On indole-3-glycerol-phosphate synthase from an unclassified Sulfurovum, the surface this minibinder covers is largely loops, with parts of helices and strands alongside. It offers exposed backbone, several acidic side chains, a lysine and a leucine to pack against.

Target sequence: MKIFGHPWIESKKFYRVYNIEEIQAVEVGGIALLEPLVESIELAKYCFKHSIEYVIPVGTIKEAIFANELGATYMICKEESGFMIQPIAQHYLFDTQLLVLISDEKEIAKLALQGMDGVVFADVIQ

Starting binder, 64 residues: SPIEREIARLSGIIEGLSRRLAELEAKGGLSPAEQEEEPAVRYALRRARIRRRERRFELKAEAQ

The two are predicted to dock like this:
Amino acid sequence: MKIFGHPWIESKKFYRVYNIEEIQAVEVGGIALLEPLVESIELAKYCFKHSIEYVIPVGTIKEAIFANELGATYMICKEESGFMIQPIAQHYLFDTQLLVLISDEKEIAKLALQGMDGVVFADVIQ
Amino acid sequence: SPIEREIARLSGIIEGLSRRLAELEAKGGLSPAEQEEEPAVRYALRRARIRRRERRFELKAEAQ
């Protein structure tokens, strides 16, 4: 299980970006965080074409499927969406990993038992 | 480089697991052992592909 934004576990930071210039300015050790696909489709295509890692929020199975086809490194979702999306990611062999946004580290064990790819705390988002 | 060797090693594992998965999917009926094997092969294949993709990004970062 991957863990982002917990003080005990060193992890890359996620930097909000809104244009190509900001994507190119993401520092070493960081990853671009896009707006949802409806707003960021051209940036997602740019990142995929140029082999640039990115993270994107998803709320539905459809959005998760598109994020994977567009080469996202990670997709972030709420816990309830994660229960629906994770089995799809596993069955279809997604290269994109699913991160569930949590606020309480007690959720780590529960989500690990459910086979989630990872968890993310809001502190990782810059 | 060590990263390139790891990518090659993972590619060999991915090829073998992909072949096995294709064999299982082509069968008209699976034995009980094969029914347990298929999800394990899928899991291992997904993990190997993810690890290889991570090594490819590390290799690109080293070239920068």

The binder lays its second helix across this surface, making contacts from its Arg42 to its Lys60. Each mutant is compared with the reference, meaning the best design so far. All structures and binding effects here are computed, and it would take experiments to confirm them.

What does L21E do in the binder's first helix?

Result: Computed binding goes down sharply. Leu21 only grazes target Leu93, yet with glutamate the binder has no reliable placement. A charge may be poorly tolerated beside that leucine, or may disturb the binder's own packing.

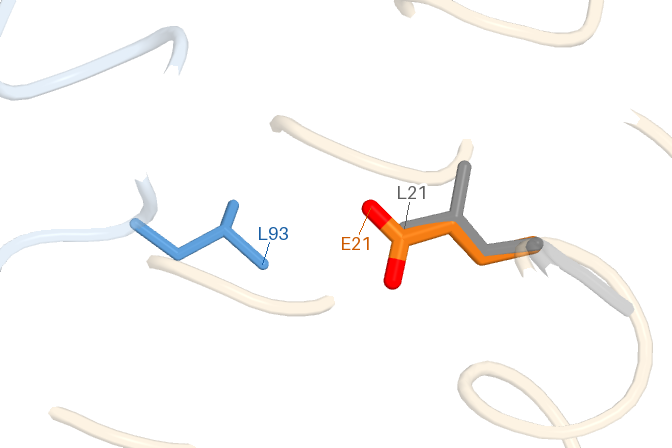
L21E overlaid on the reference pose, with the old side chain gray, the new one orange and target Leu93 blue. Each close-up shows one of several predicted models, with close polar atoms joined by dashes; the text goes by what most predictions agree on, which may be fewer bonds.

How does R56Q fare in the second helix?

Result: It comes out far behind in the prediction. Binder Arg56 has no consistent partner on the target, so the contacts do not explain why the docking becomes uncertain.

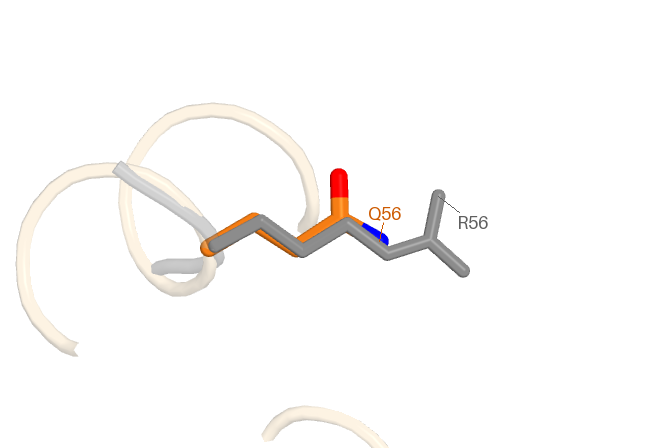
R56Q overlaid on the reference pose, with no target residue near enough to draw.

What happens when K60E reverses a charge?

Result: The mutation is predicted to be strongly deleterious. Lys60 hydrogen-bonds to the backbone of target His50 and Ser51. Glutamate cannot donate such bonds, which may be why no clear binding mode emerges.

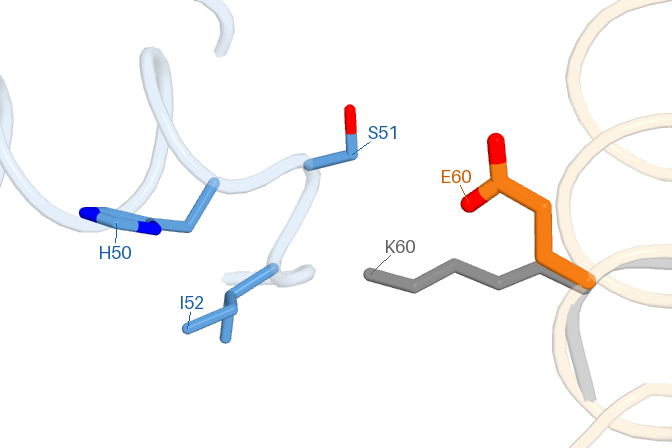
K60E on the reference pose, beside target His50, Ser51 and Ile52.

What is the effect of R47H?

Result: Computed binding goes far down. Arg47 makes only glancing contact with target Gln97 and Asp117, but the histidine mutant cannot be placed reliably. Positive charge near that aspartate may matter even without close contact.

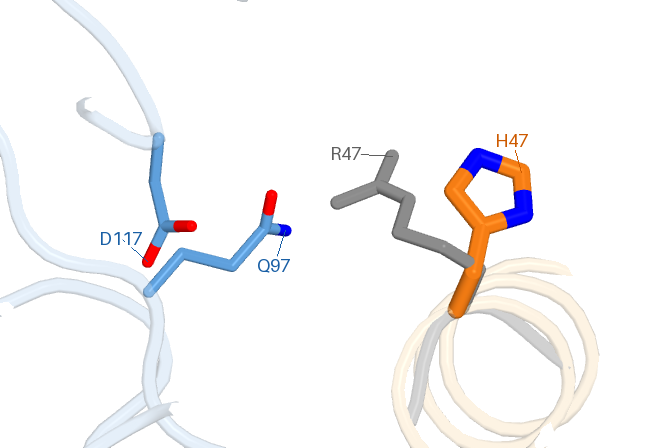
R47H on the reference pose, near target Gln97 and Asp117.

How does E54I compare?

Result: It falls far behind in the prediction, with its docking unresolved. Glu54 forms a salt bridge with target Lys2 and a hydrogen bond with target Gln97. A nonpolar side chain can supply neither, a likely reason for the loss.

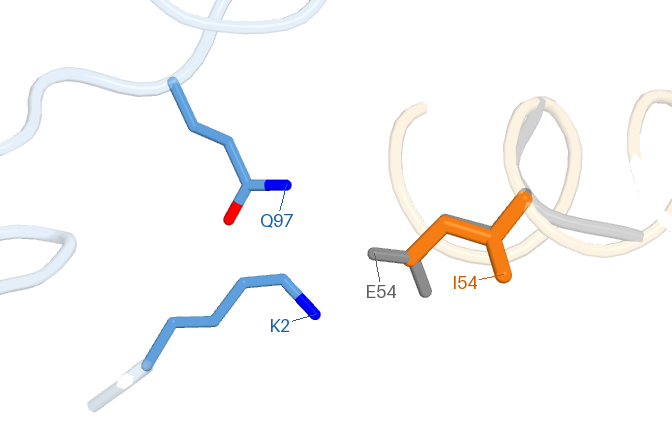
E54I on the reference pose, with target Lys2 and Gln97.

What comes of I50V?

Result: Computed binding goes down steeply. Binder Ile50 rests against target Gln97, whereas the valine mutant finds no dependable position. Valine is just one carbon smaller, suggesting that this contact needs isoleucine's reach.

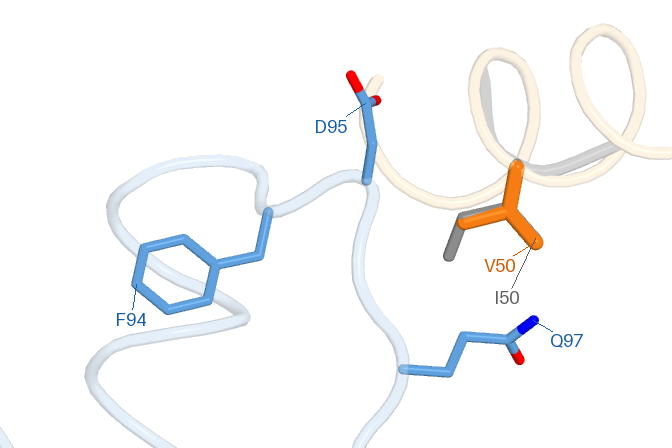
I50V on the reference pose, with target Phe94, Asp95 and Gln97.

Where does R53H land?

Result: Far behind the reference in the prediction. Binder Arg53 hydrogen-bonds to the backbone of target Gly71, Ala72 and Asp95, and lies against that aspartate. Histidine is probably too short to bridge these loops, and the modelled complex becomes uncertain.

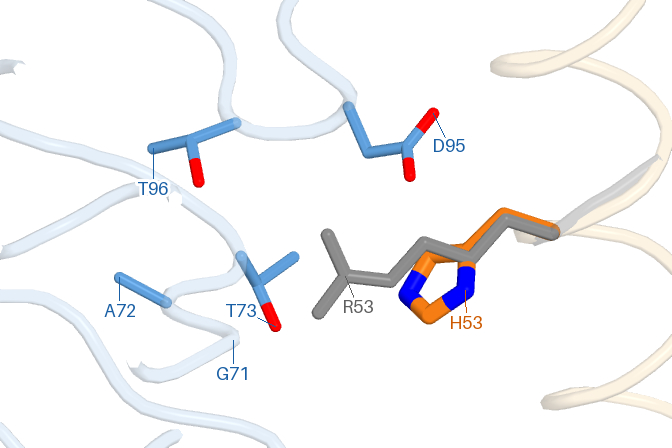
R53H on the reference pose, among target Gly71, Ala72, Thr73, Asp95 and Thr96.

What about F57P?

Result: It is predicted to be highly deleterious, leaving no trustworthy binding mode. Phe57 leans on target Glu53. Proline removes the ring and also tends to break helices, and this mutant cannot separate those effects.

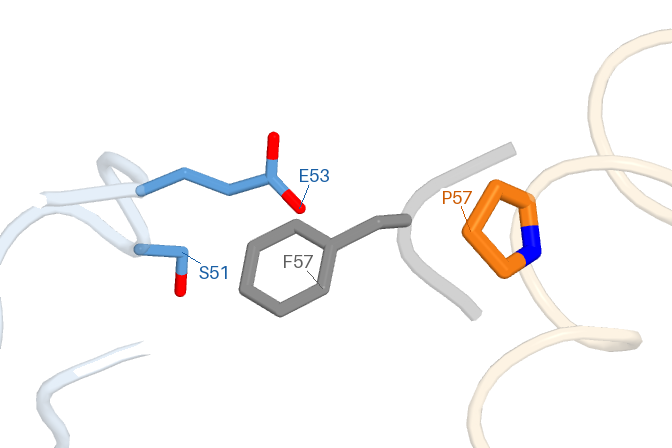
F57P beside target Ser51 and Glu53.

How does the design respond to R49D?

Result: Computed binding goes down by a wide margin. Arg49 forms a salt bridge with target Asp95. Aspartate presumably turns that attraction into repulsion, and the binder's position is no longer well defined.

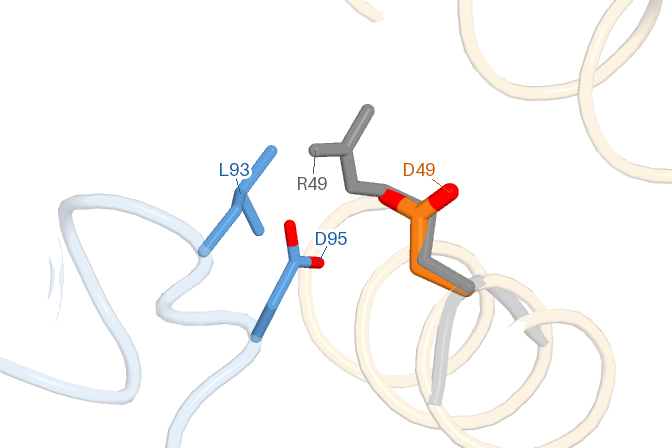
R49D on the reference pose, near target Leu93 and Asp95.

What does a neutral amide do in R47N?

Result: This mutant comes out far behind in the prediction, without a settled placement. Like histidine, asparagine lacks the length and dependable charge of the arginine that brushes target Gln97 and Asp117.

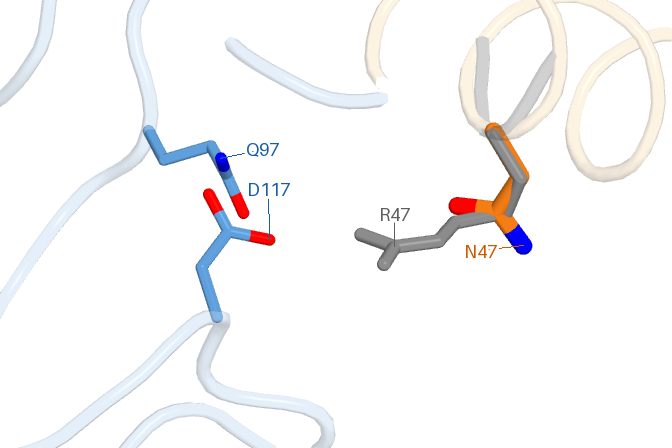
R47N on the reference pose, with target Gln97 and Asp117.

How does I50T perform?

Result: Computed binding goes down. The binder adopts a different pose, in which Thr50 has no lasting contact to replace isoleucine's packing with target Gln97. The setback is smaller than with valine, so polarity alone is an unlikely explanation; both replacements lose bulk.

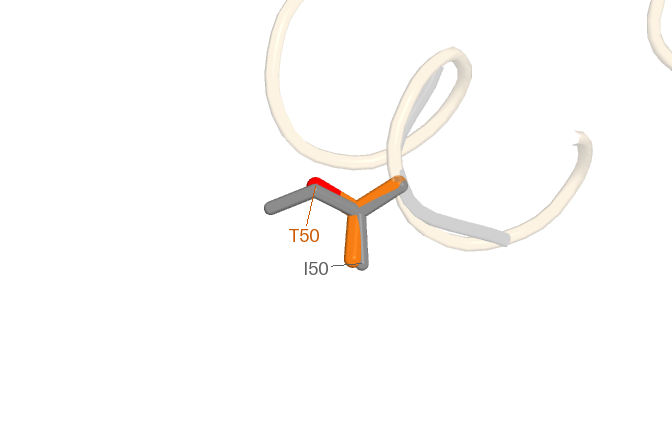
I50T with the reference binder overlaid on the mutant's pose and no target residue near enough to draw.

What follows when R47G removes a side chain?

Result: The change is predicted to be severely deleterious, and the docking is unclear. Glycine gives up the light contact with target Gln97 and Asp117 and may loosen the helix. Loss of a long, positive side chain is the explanation that also fits histidine and asparagine.

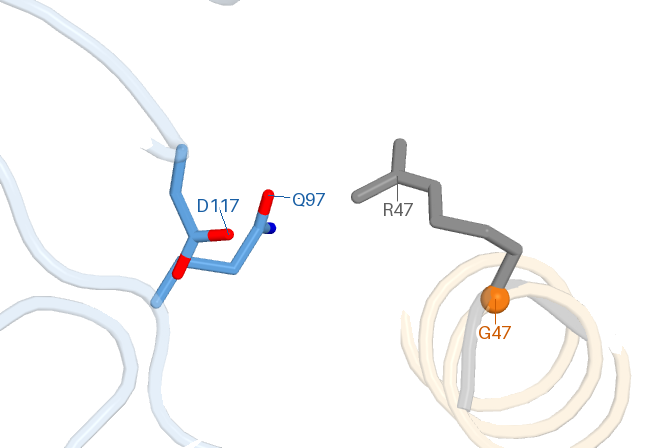
R47G on the reference pose, beside target Gln97 and Asp117.

What does R46M change?

Result: Computed binding goes down heavily. On the target, the binder's Arg46 hydrogen-bonds to the backbone of Ala89, Phe94 and Thr96 and to Gln90, nestles against Ala89, Gln90 and Leu93, and forms a salt bridge with Asp117. Methionine keeps a long, flexible chain but yields no convincing complex, suggesting that the charged, hydrogen-bonding tip is what this site needs.

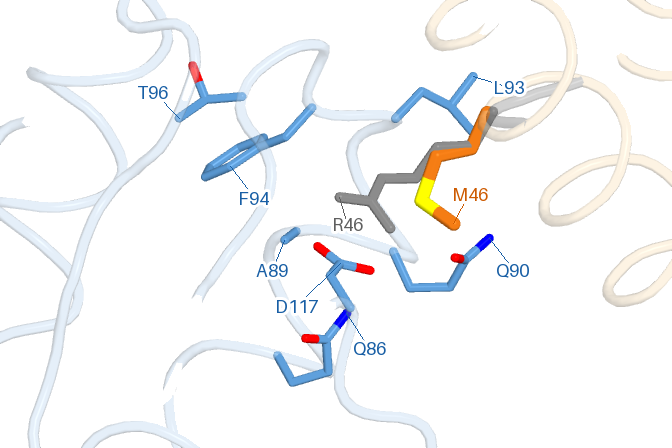
R46M on the reference pose, among target residues including Ala89, Gln90, Leu93, Phe94, Thr96 and Asp117.

How does A44D fare?

Result: It is predicted to be beneficial and becomes the reference. Neither Ala44 nor Asp44 holds a steady contact with the target, so the contacts leave the gain unexplained. One possibility is that an acidic residue stabilizes this arginine-rich helix.

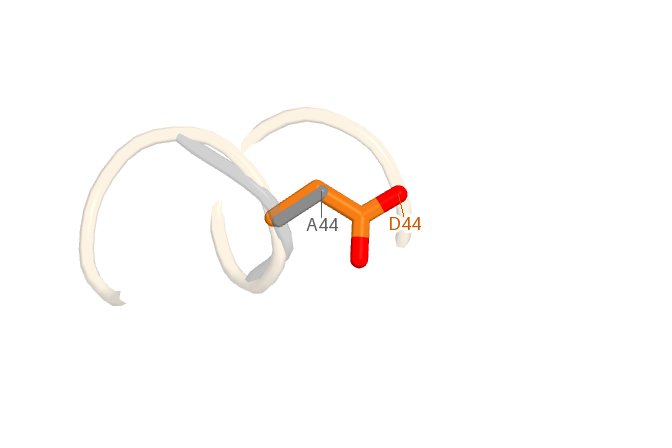
A44D, with no target residue close enough to show.

With Asp44 carried forward, what does R42T do?

Result: It comes out far behind in the prediction. In the reference, Arg42 hydrogen-bonds through its own backbone to target Gln90, bonds to the backbone of target His91 and lies against target Leu93. Threonine is shorter and less suited to a helix, either of which could explain the mutant's uncertain placement.

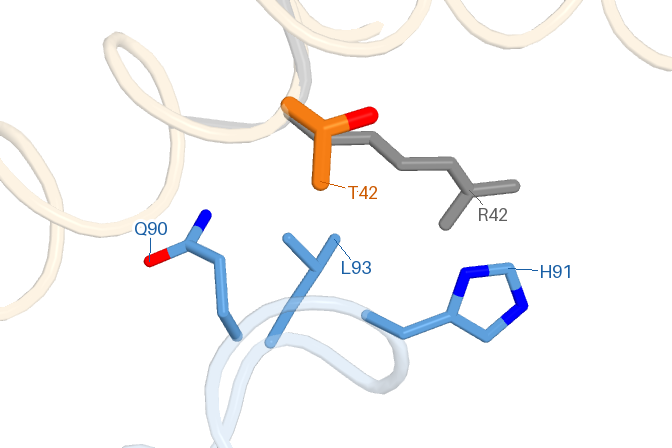
R42T on the reference pose, near target Gln90, His91 and Leu93.

What happens with E6I in the first helix?

Result: Computed binding goes up, and this mutant becomes the reference. Neither Glu6 nor Ile6 consistently touches the target, so the effect may be indirect, perhaps through the binder's own fold.

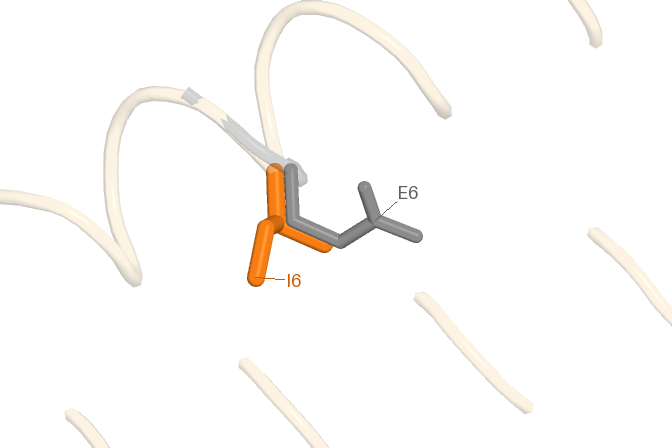
E6I, with no target residue within drawing range.

The best design overall is A44D/E6I, which comes out far ahead of the start in the prediction and has a confidently modelled interface.

Final sequence: SPIERIIARLSGIIEGLSRRLAELEAKGGLSPAEQEEEPAVRYDLRRARIRRRERRFELKAEAQ

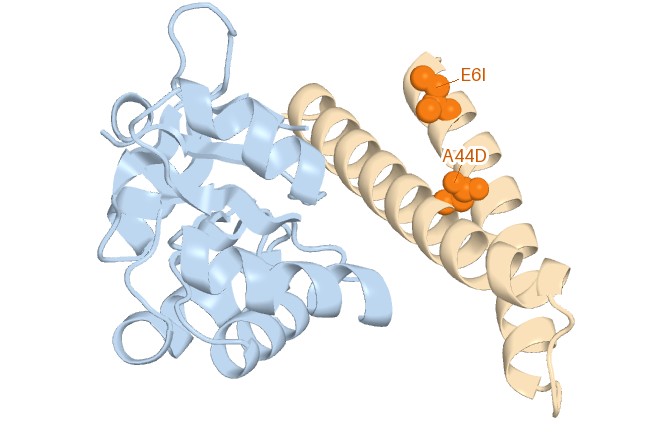
The whole final complex, with the target pale blue, the binder pale orange and the A44D/E6I side chains as orange spheres.

For this target, the predictions favor a helix that presents long, positive side chains to exposed backbone and aspartates. Binder Arg46 and Arg53 reach the target's backbone at the center, with Arg42 and Lys60 doing so at either end. Arg49 pairs with target Asp95, while Arg46 and, in the final model, Arg47 pair with target Asp117. The complementary acidic position is binder Glu54, facing target Lys2 and Gln97.

Between these polar contacts, the predictions favor bulky packing residues: binder Ile50 against target Asp95 and Gln97, and binder Phe57 against target Ser51 and Glu53. Binder Tyr43 and Leu45 also meet target Gln90 and Leu93, respectively, though neither is tested by mutation.

The changes to avoid, judging by computed binding, are shortening the interface side chains, removing or reversing their charges, and putting proline in the binding helix. Binder Leu21 and Arg56 are also worth keeping despite little or no target contact. The predicted gains come from Asp44 and Ile6, which lie outside the interface and leave its residues in place.